# Side-chain replacements in a nanobody designed against a Parcubacteria carrier domain

Target, a carrier domain-containing protein from the Parcubacteria group: MKDAEVKLRKLLSDILKIAPDTITDDTSPETTESWDSFNGLMIAAELEKTYQVEFTMDEIITTKNVGDIKKNLRNHHIDI

Starting binder, a nanobody (VHH) of 112 residues: EVQLVESGGGLVQAGGSLRLSCVASGILRSNYLYAWYRQPPGNERDWVATILKGLTVYADSVKGRFTVSRDNAKNTLYLQMNSLEPEDTATYYCWDYYRNIWGQGTLVTVSS

Predicted complex (target, then binder):
Amino acid sequence: MKDAEVKLRKLLSDILKIAPDTITDDTSPETTESWDSFNGLMIAAELEKTYQVEFTMDEIITTKNVGDIKKNLRNHHIDI
Amino acid sequence: EVQLVESGGGLVQAGGSLRLSCVASGILRSNYLYAWYRQPPGNERDWVATILKGLTVYADSVKGRFTVSRDNAKNTLYLQMNSLEPEDTATYYCWDYYRNIWGQGTLVTVSS
């Protein structure tokens, strides 16, 4: 598992209060009760802080699941 | 050091409006997350609204009635509260997520 993915799992686990090993690319607000609109924006802010990236508003709005988070990180040159 | 000071609270009739201000002593950053919370008497602090960049999200209980905005020139966050209900009675706080600092709060009382 790449270091960036370990960081992502810890970040999501801390905010969403779920176990890191339960997180998959399909993990989403639809599958995760704790992933409400508040925590959704918290995740976006913490991702920018953790990975030192600046997402566009469009990237934040179109994120549906963890797979989309990884895709956005890759577009910002994070090896994940 | 950055400080946040809320103002604009007071007594208002049900159905009325108030605009709360949160003035920062430092620079508000457009890429930072800021939020409004409220604490009803005898209860825990509840999330109200969040702004991150140009994105805003609201608690279900306030959607369509409350609007958060930011004026970076004045280092001020606003909470416009319309169609106020007695259940909106609370002390309102602003929060800077990145710096983890809170304001002192401003009391809003909504009477029937």

The target site is mostly helical. F38, L41, M42, A44, A45, M57, I60 and I61 supply nonpolar surface, while E46, E48, K49 and the loop residue E54 supply charge. Numbering is sequential along each chain and follows no antibody scheme.

In the starting binder, L33 of CDR1 rests on target L41, M42 and A45, and framework W47 lies against target F38. From CDR2, T50, L52, L55 and V57 gather around target L41, and K53 forms a salt bridge with target E48. From CDR3, W95 and Y97 meet target M42, and Y98 meets target K49. Each variant is built from and compared with the best design so far, called the parent. All structures and binding effects here come from computation, not measurement.

(1) For L52F, the predicted binding verdict is favorable. The CDR2 leucine contacts target L41 and A45, and phenylalanine keeps both while extending to A44. Alanines leave room on a helix surface, and the broader aromatic ring probably covers this shallow nonpolar patch more fully. L52F is carried forward.

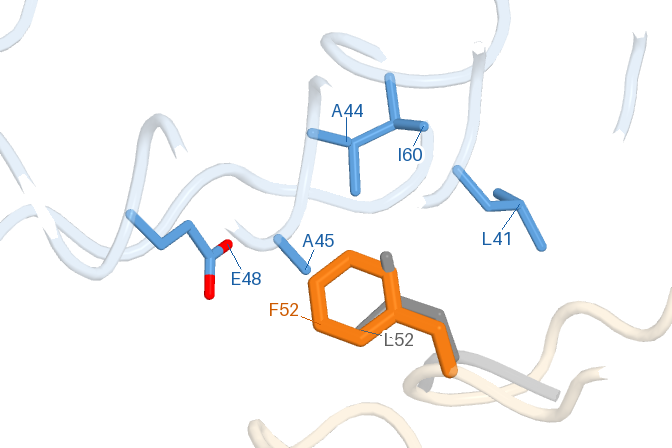
L52F is shown with the old side chain in gray, the new one in orange, and target L41, A44, A45, E48 and I60 in blue. Only one of the repeated predictions is pictured each time, with dashes for its possible hydrogen bonds; the description keeps to bonds found in a majority of the models.

(2) With L55A + V57L + Y97L swapped in, the nanobody is predicted to be a weaker binder. In CDR2, A55 retains target L41 but gives up M57, I60 and I61, while L57 adds target F38. In CDR3, L97 still lies against target M42 and A45 but cannot donate the tyrosine's hydrogen bond to E46. Binder K53 gains target M57, and binder Y98 gains a hydrogen bond to target Q52. The losses at 55 and 97 may outweigh these additions, and the parent is retained.

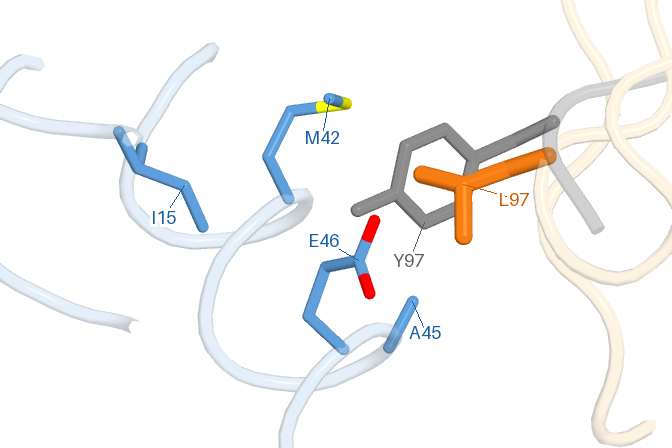
Y97L is shown with target I15, M42, A45 and E46.

(3) F52I + V57I pushes predicted binding sharply downward. In the parent, F52 covers target L41, A44 and A45, and V57 touches target S37 and L41. The variant cannot be placed reliably on the target, so its contacts are unknown. Both replacements keep CDR2 nonpolar, which suggests a problem of shape. Neither is kept.

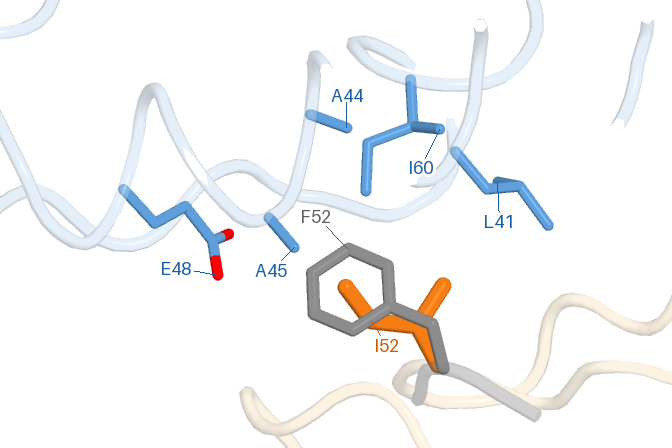
F52I is shown with target L41, A44, A45, E48 and I60.

(4) The computed outcome for V57F + Y98K, against the parent, is a large loss. The variant puts a bulky ring where valine meets target S37 and L41. It also removes a tyrosine that lies along target K49 and hydrogen-bonds to the backbone of A45. No dependable complex emerges, so crowding at 57 and repulsion between binder K98 and target K49 are only possibilities. The parent stands.

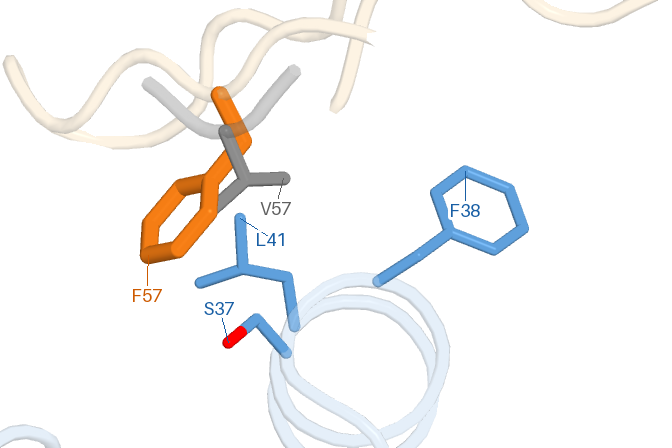
V57F is shown with target S37, F38 and L41.

(5) T50D + Y97N + Y98F is expected to bind more loosely than the parent. Position 50 in CDR2 trades target L41 for F38, setting a carboxylate beside nonpolar surface. N97 only grazes target M42, E46 and K49, without the tyrosine's packing or hydrogen bond. F98 keeps target K49 but lacks the hydroxyl that bonded to the A45 backbone, and binder L55 loses target I61. Any of these changes could contribute, and the variant is dropped.

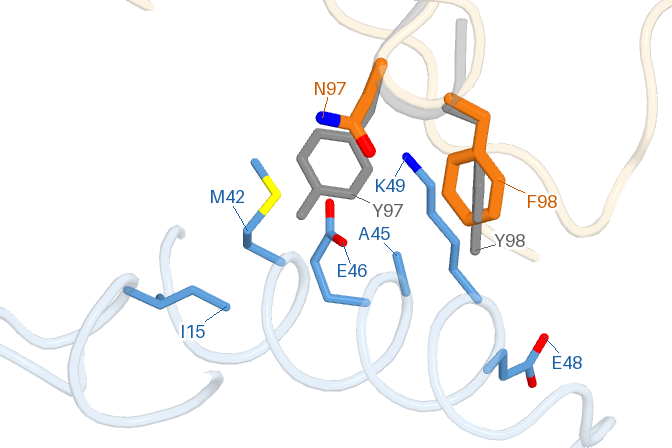
Y97N + Y98F is shown with target M42, A45, E46, E48 and K49.

(6) Relative to the parent, F52Y + K53P + L55G is predicted to strongly disfavor complex formation. The variant has no trustworthy placement. Proline cannot reproduce the salt bridge from binder K53 to target E48, and glycine has no side chain to cover target L41, M57, I60 and I61 as L55 does. Both may also alter the shape of CDR2, and the effect of Y52 cannot be separated from theirs. The parent is unchanged.

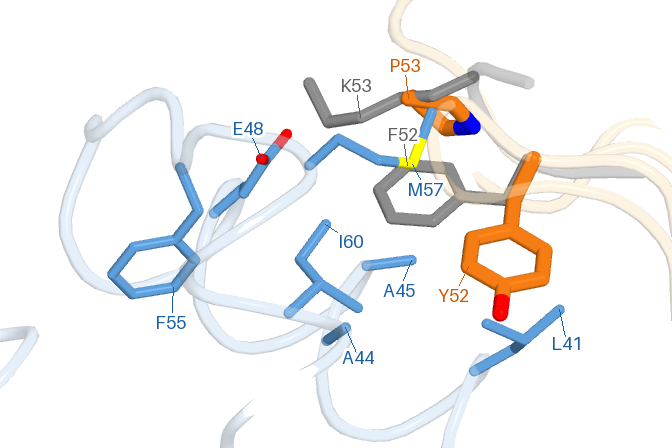
F52Y + K53P, with the variant laid onto the parent's pose, is shown with target L41, A44, A45, E48, M57 and I60.

(7) For G54Q + Y98N, the modelled binding verdict is favorable. G54 in CDR2 hardly reaches target M57, whereas glutamine lies against it, and binder K53 now does too. N98 gives up the hydrogen bond to target A45 and only brushes K49, and binder L55 loses target I61. Better coverage of the methionine is a plausible source of the gain, although neither replacement is tested alone. Both join L52F in the new parent.

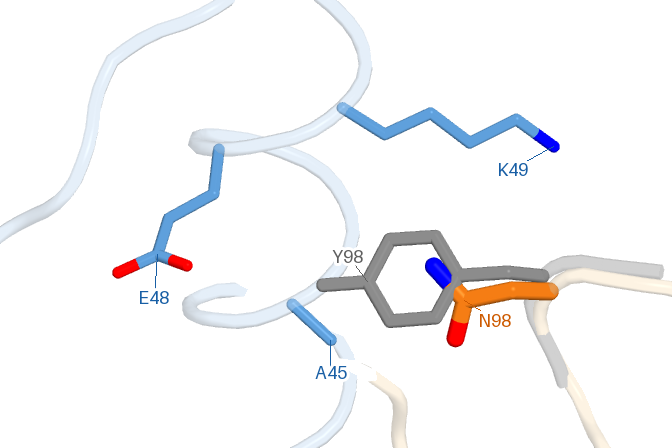
Y98N is shown with target A45, E48 and K49.

(8) With N31D swapped in, the nanobody ends up a weaker predicted binder. N31 in CDR1 sits at the fringe of the interface, in faint contact with target E48 and E54, and D31 stays marginally in touch with E48 alone. So small a change in packing points to charge: the new carboxylate probably repels the nearby glutamates. N31 is retained.

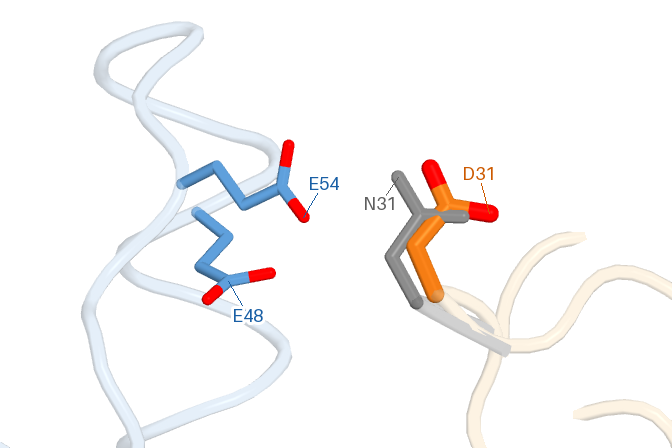
N31D is shown with target E48 and E54.

(9) Q54L moves predicted binding in neither direction to any clear extent. Leucine rests on target M57, as glutamine does. This suggests that a side chain reaching the methionine is sufficient here and that the amide adds little. The parent keeps Q54.

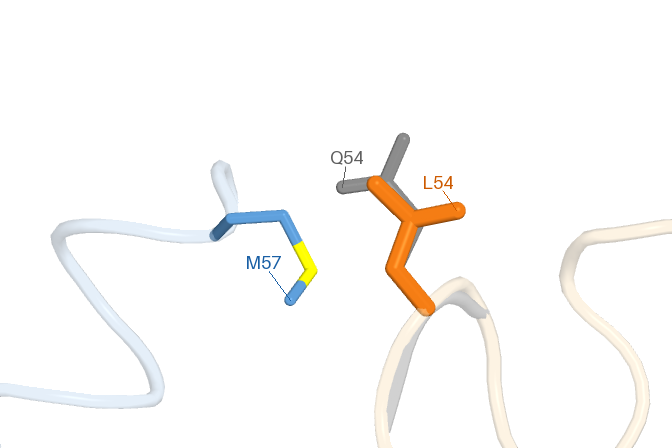
Q54L is shown with target M57.

(10) The computed outcome for N31W + L33G + F52L, compared with the parent, is a large loss. The variant adds bulk near target E48 and E54, deletes the CDR1 side chain that covers target L41, M42 and A45, and reverses the favorable replacement of variant 1. No reliable complex is obtained. Reduced coverage of the central helix is a reasonable but unconfirmed explanation, and none of the replacements is kept.

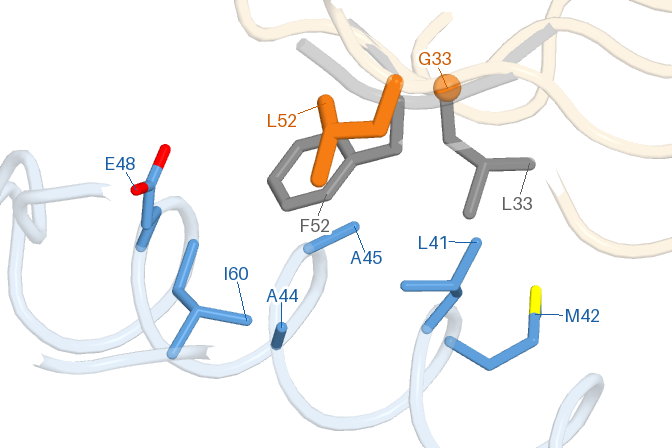
F52L + L33G, with the variant laid onto the parent's pose, is shown with target L41, M42, A44 and A45.

(11) L33V + F52M is expected to bind much more loosely than the parent. The shorter V33 holds target M42 but loses L41 and A45, while M52 holds target A44 and A45 but also loses L41. Withdrawing both side chains from L41 at once may leave the middle of the site poorly filled, though the share of each is unknown. The parent stands.

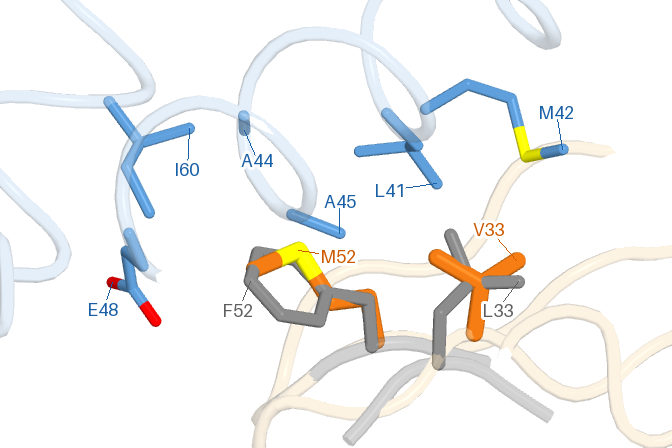
F52M + L33V is shown with target L41, M42, A44 and A45.

(12) Relative to the parent, F52Y + K53R + Y97Q is predicted to disfavor complex formation. Y52 keeps the ring's contacts and adds target I60 and a hydrogen bond to E48. R53 retains the salt bridge to target E48, loses the one that K53 makes to E54 in this parent, and bonds to the backbone of target F55. Q97 preserves the hydrogen bond to target E46 but not the packing against M42 and A45. Binder T50 also gains target F38, and N98 gains a backbone hydrogen bond with target K49. The added contacts do not explain the result, though burying polar groups may cost more than the new bonds return. The variant is dropped.

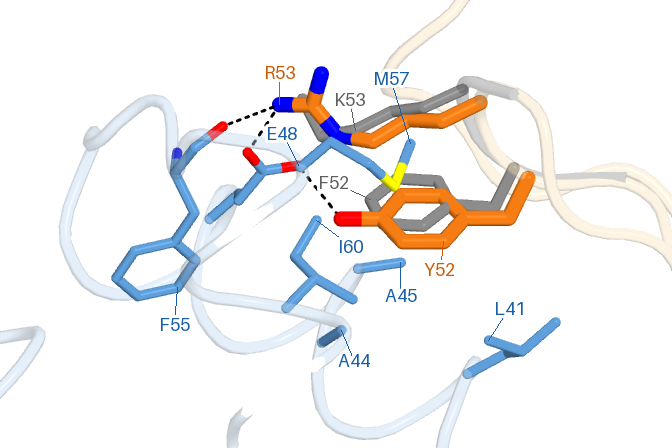
F52Y + K53R is shown with target L41, A44, A45, E48, F55, M57 and I60.

(13) For V57A + W95F + Y97D, the predicted binding verdict is favorable. The smaller A57 still touches target S37 and L41. In CDR3, F95 leaves target M42 and has no stable partner, while D97 exchanges the tyrosine's packing and hydrogen bond for a salt bridge with target K49, despite the like charge of E46 nearby. Binder F52 loses target L41. The salt bridge is the most visible candidate for the gain, but no variant isolates it. All three replacements are carried forward.

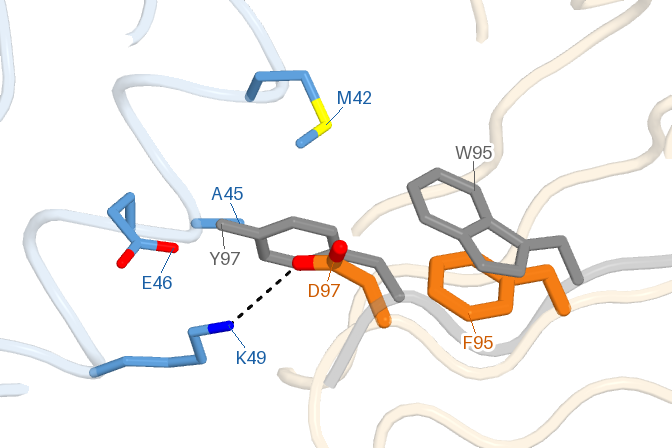
Y97D + W95F is shown with target M42, A45, E46 and K49.

(14) With L33W swapped in, the nanobody is predicted to be a far weaker binder. Tryptophan keeps the leucine's contacts with target L41, M42 and A45 and adds F38, so lost contact does not account for the result. The indole may be too large for the space between CDR1 and the helix. L33 is retained.

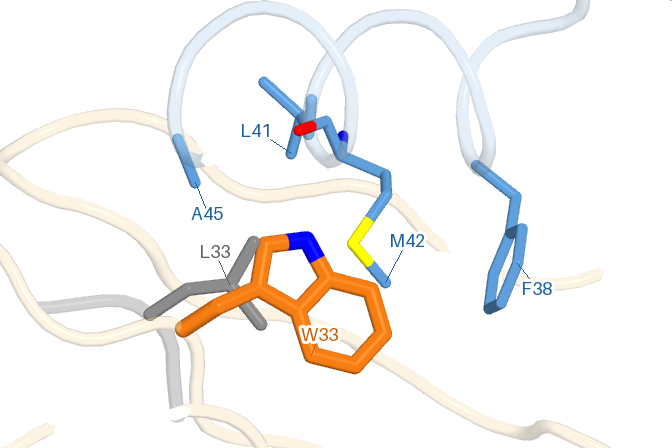
L33W is shown with target F38, L41, M42 and A45.

(15) L33M + L55R pushes modelled binding steeply downward. In the parent, both leucines touch target L41, with L33 extending to M42 and A45 and L55 to M57 and I60. The variant's position on the target is uncertain. A charged arginine would be poorly suited to that nonpolar surface, although the flexible methionine may also contribute. The parent is unchanged.

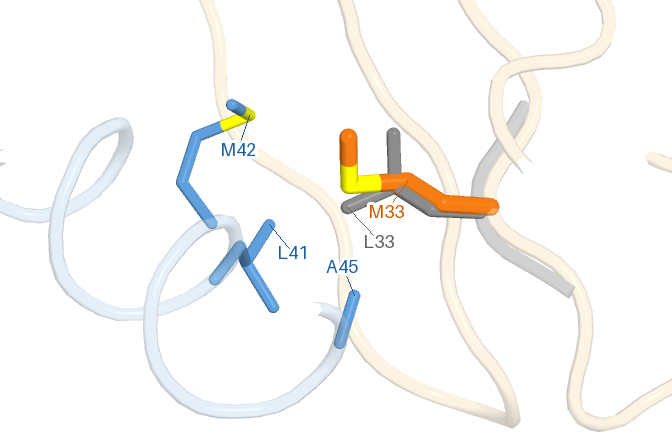
L33M is shown with target L41, M42 and A45.

(16) The computed outcome for L33T, against the parent, is roughly neutral. Threonine only skims target L41, M42 and A45. Meanwhile binder F52 regains target L41, and binder A57 moves from target S37 and L41 to F38. This rearrangement may compensate for the smaller side chain, which suggests that close packing at 33 is dispensable in this setting. The parent keeps L33.

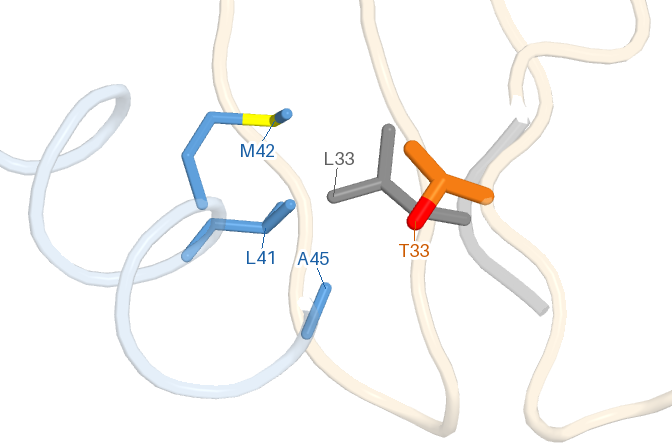
L33T is shown with target L41, M42 and A45.

(17) Relative to the parent, K53R + L55V + D97E is predicted to strongly disfavor complex formation. R53 forms salt bridges with target E48 and E54 and bonds to the backbone of target F55, but leaves M57 and I60. V55 keeps target L41 and M57 but also loses I60. E97 touches target M42 and stays near the like-charged E46, now without the salt bridge to K49. Uncovering I60 and leaving that repulsion unbalanced are both plausible costs. The variant is not kept.

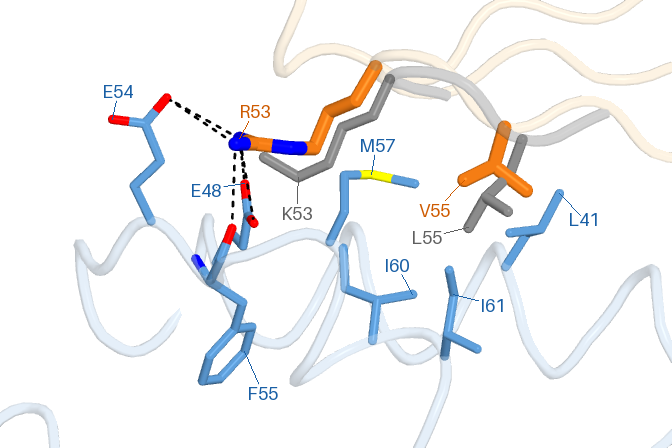
K53R + L55V is shown with target L41, E48, E54, F55, M57, I60 and I61.

The best design overall is variant 13, which differs from the start by L52F + G54Q + V57A + W95F + Y97D + Y98N. Its predicted binding is far better than that of the starting nanobody, and its interface is modelled with confidence.

Final sequence: EVQLVESGGGLVQAGGSLRLSCVASGILRSNYLYAWYRQPPGNERDWVATIFKQLTAYADSVKGRFTVSRDNAKNTLYLQMNSLEPEDTATYYCFDDNRNIWGQGTLVTVSS

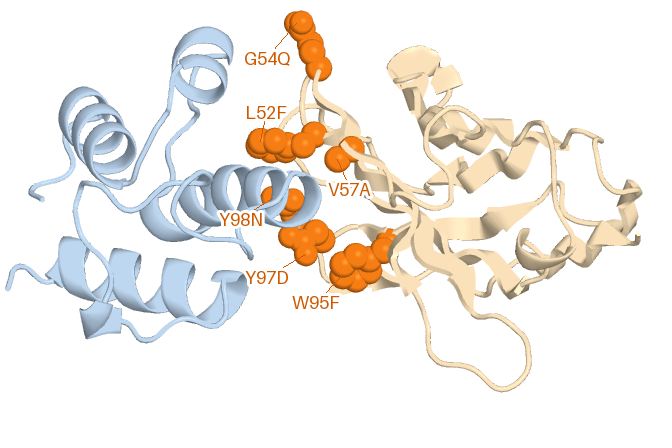
The whole final complex is shown with the target in pale blue, the binder in pale orange, and the side chains that differ from the start as orange spheres.

Against this target, the predictions favor a binder whose CDR2 covers the nonpolar surface with well-fitted side chains. Phenylalanine at 52, over target A44 and A45, is the one improvement established by a single replacement. Leucine at 55 spans target L41, M57 and I60, and lysine at 53 pairs with target E48 while covering M57 and I60. Every variant that replaces F52, K53 or L55 fares worse, though always with other replacements present. At 54, either glutamine or leucine serves against target M57. Binder W47, T50 and a small residue at 57 complete the surface over target S37, F38 and L41.

Outside CDR2, the predictions accept leucine or threonine at 33 and prefer neutral asparagine to aspartate at 31. They favor aspartate at 97, within reach of target K49, when it comes together with A57 and F95. They argue against tryptophan at 33 and negative charge near target E48 and E54, and less directly against shortening or charging the side chain at 55. Extra contacts alone are a poor guide to predicted binding, since several variants gain them and still fall behind their parent.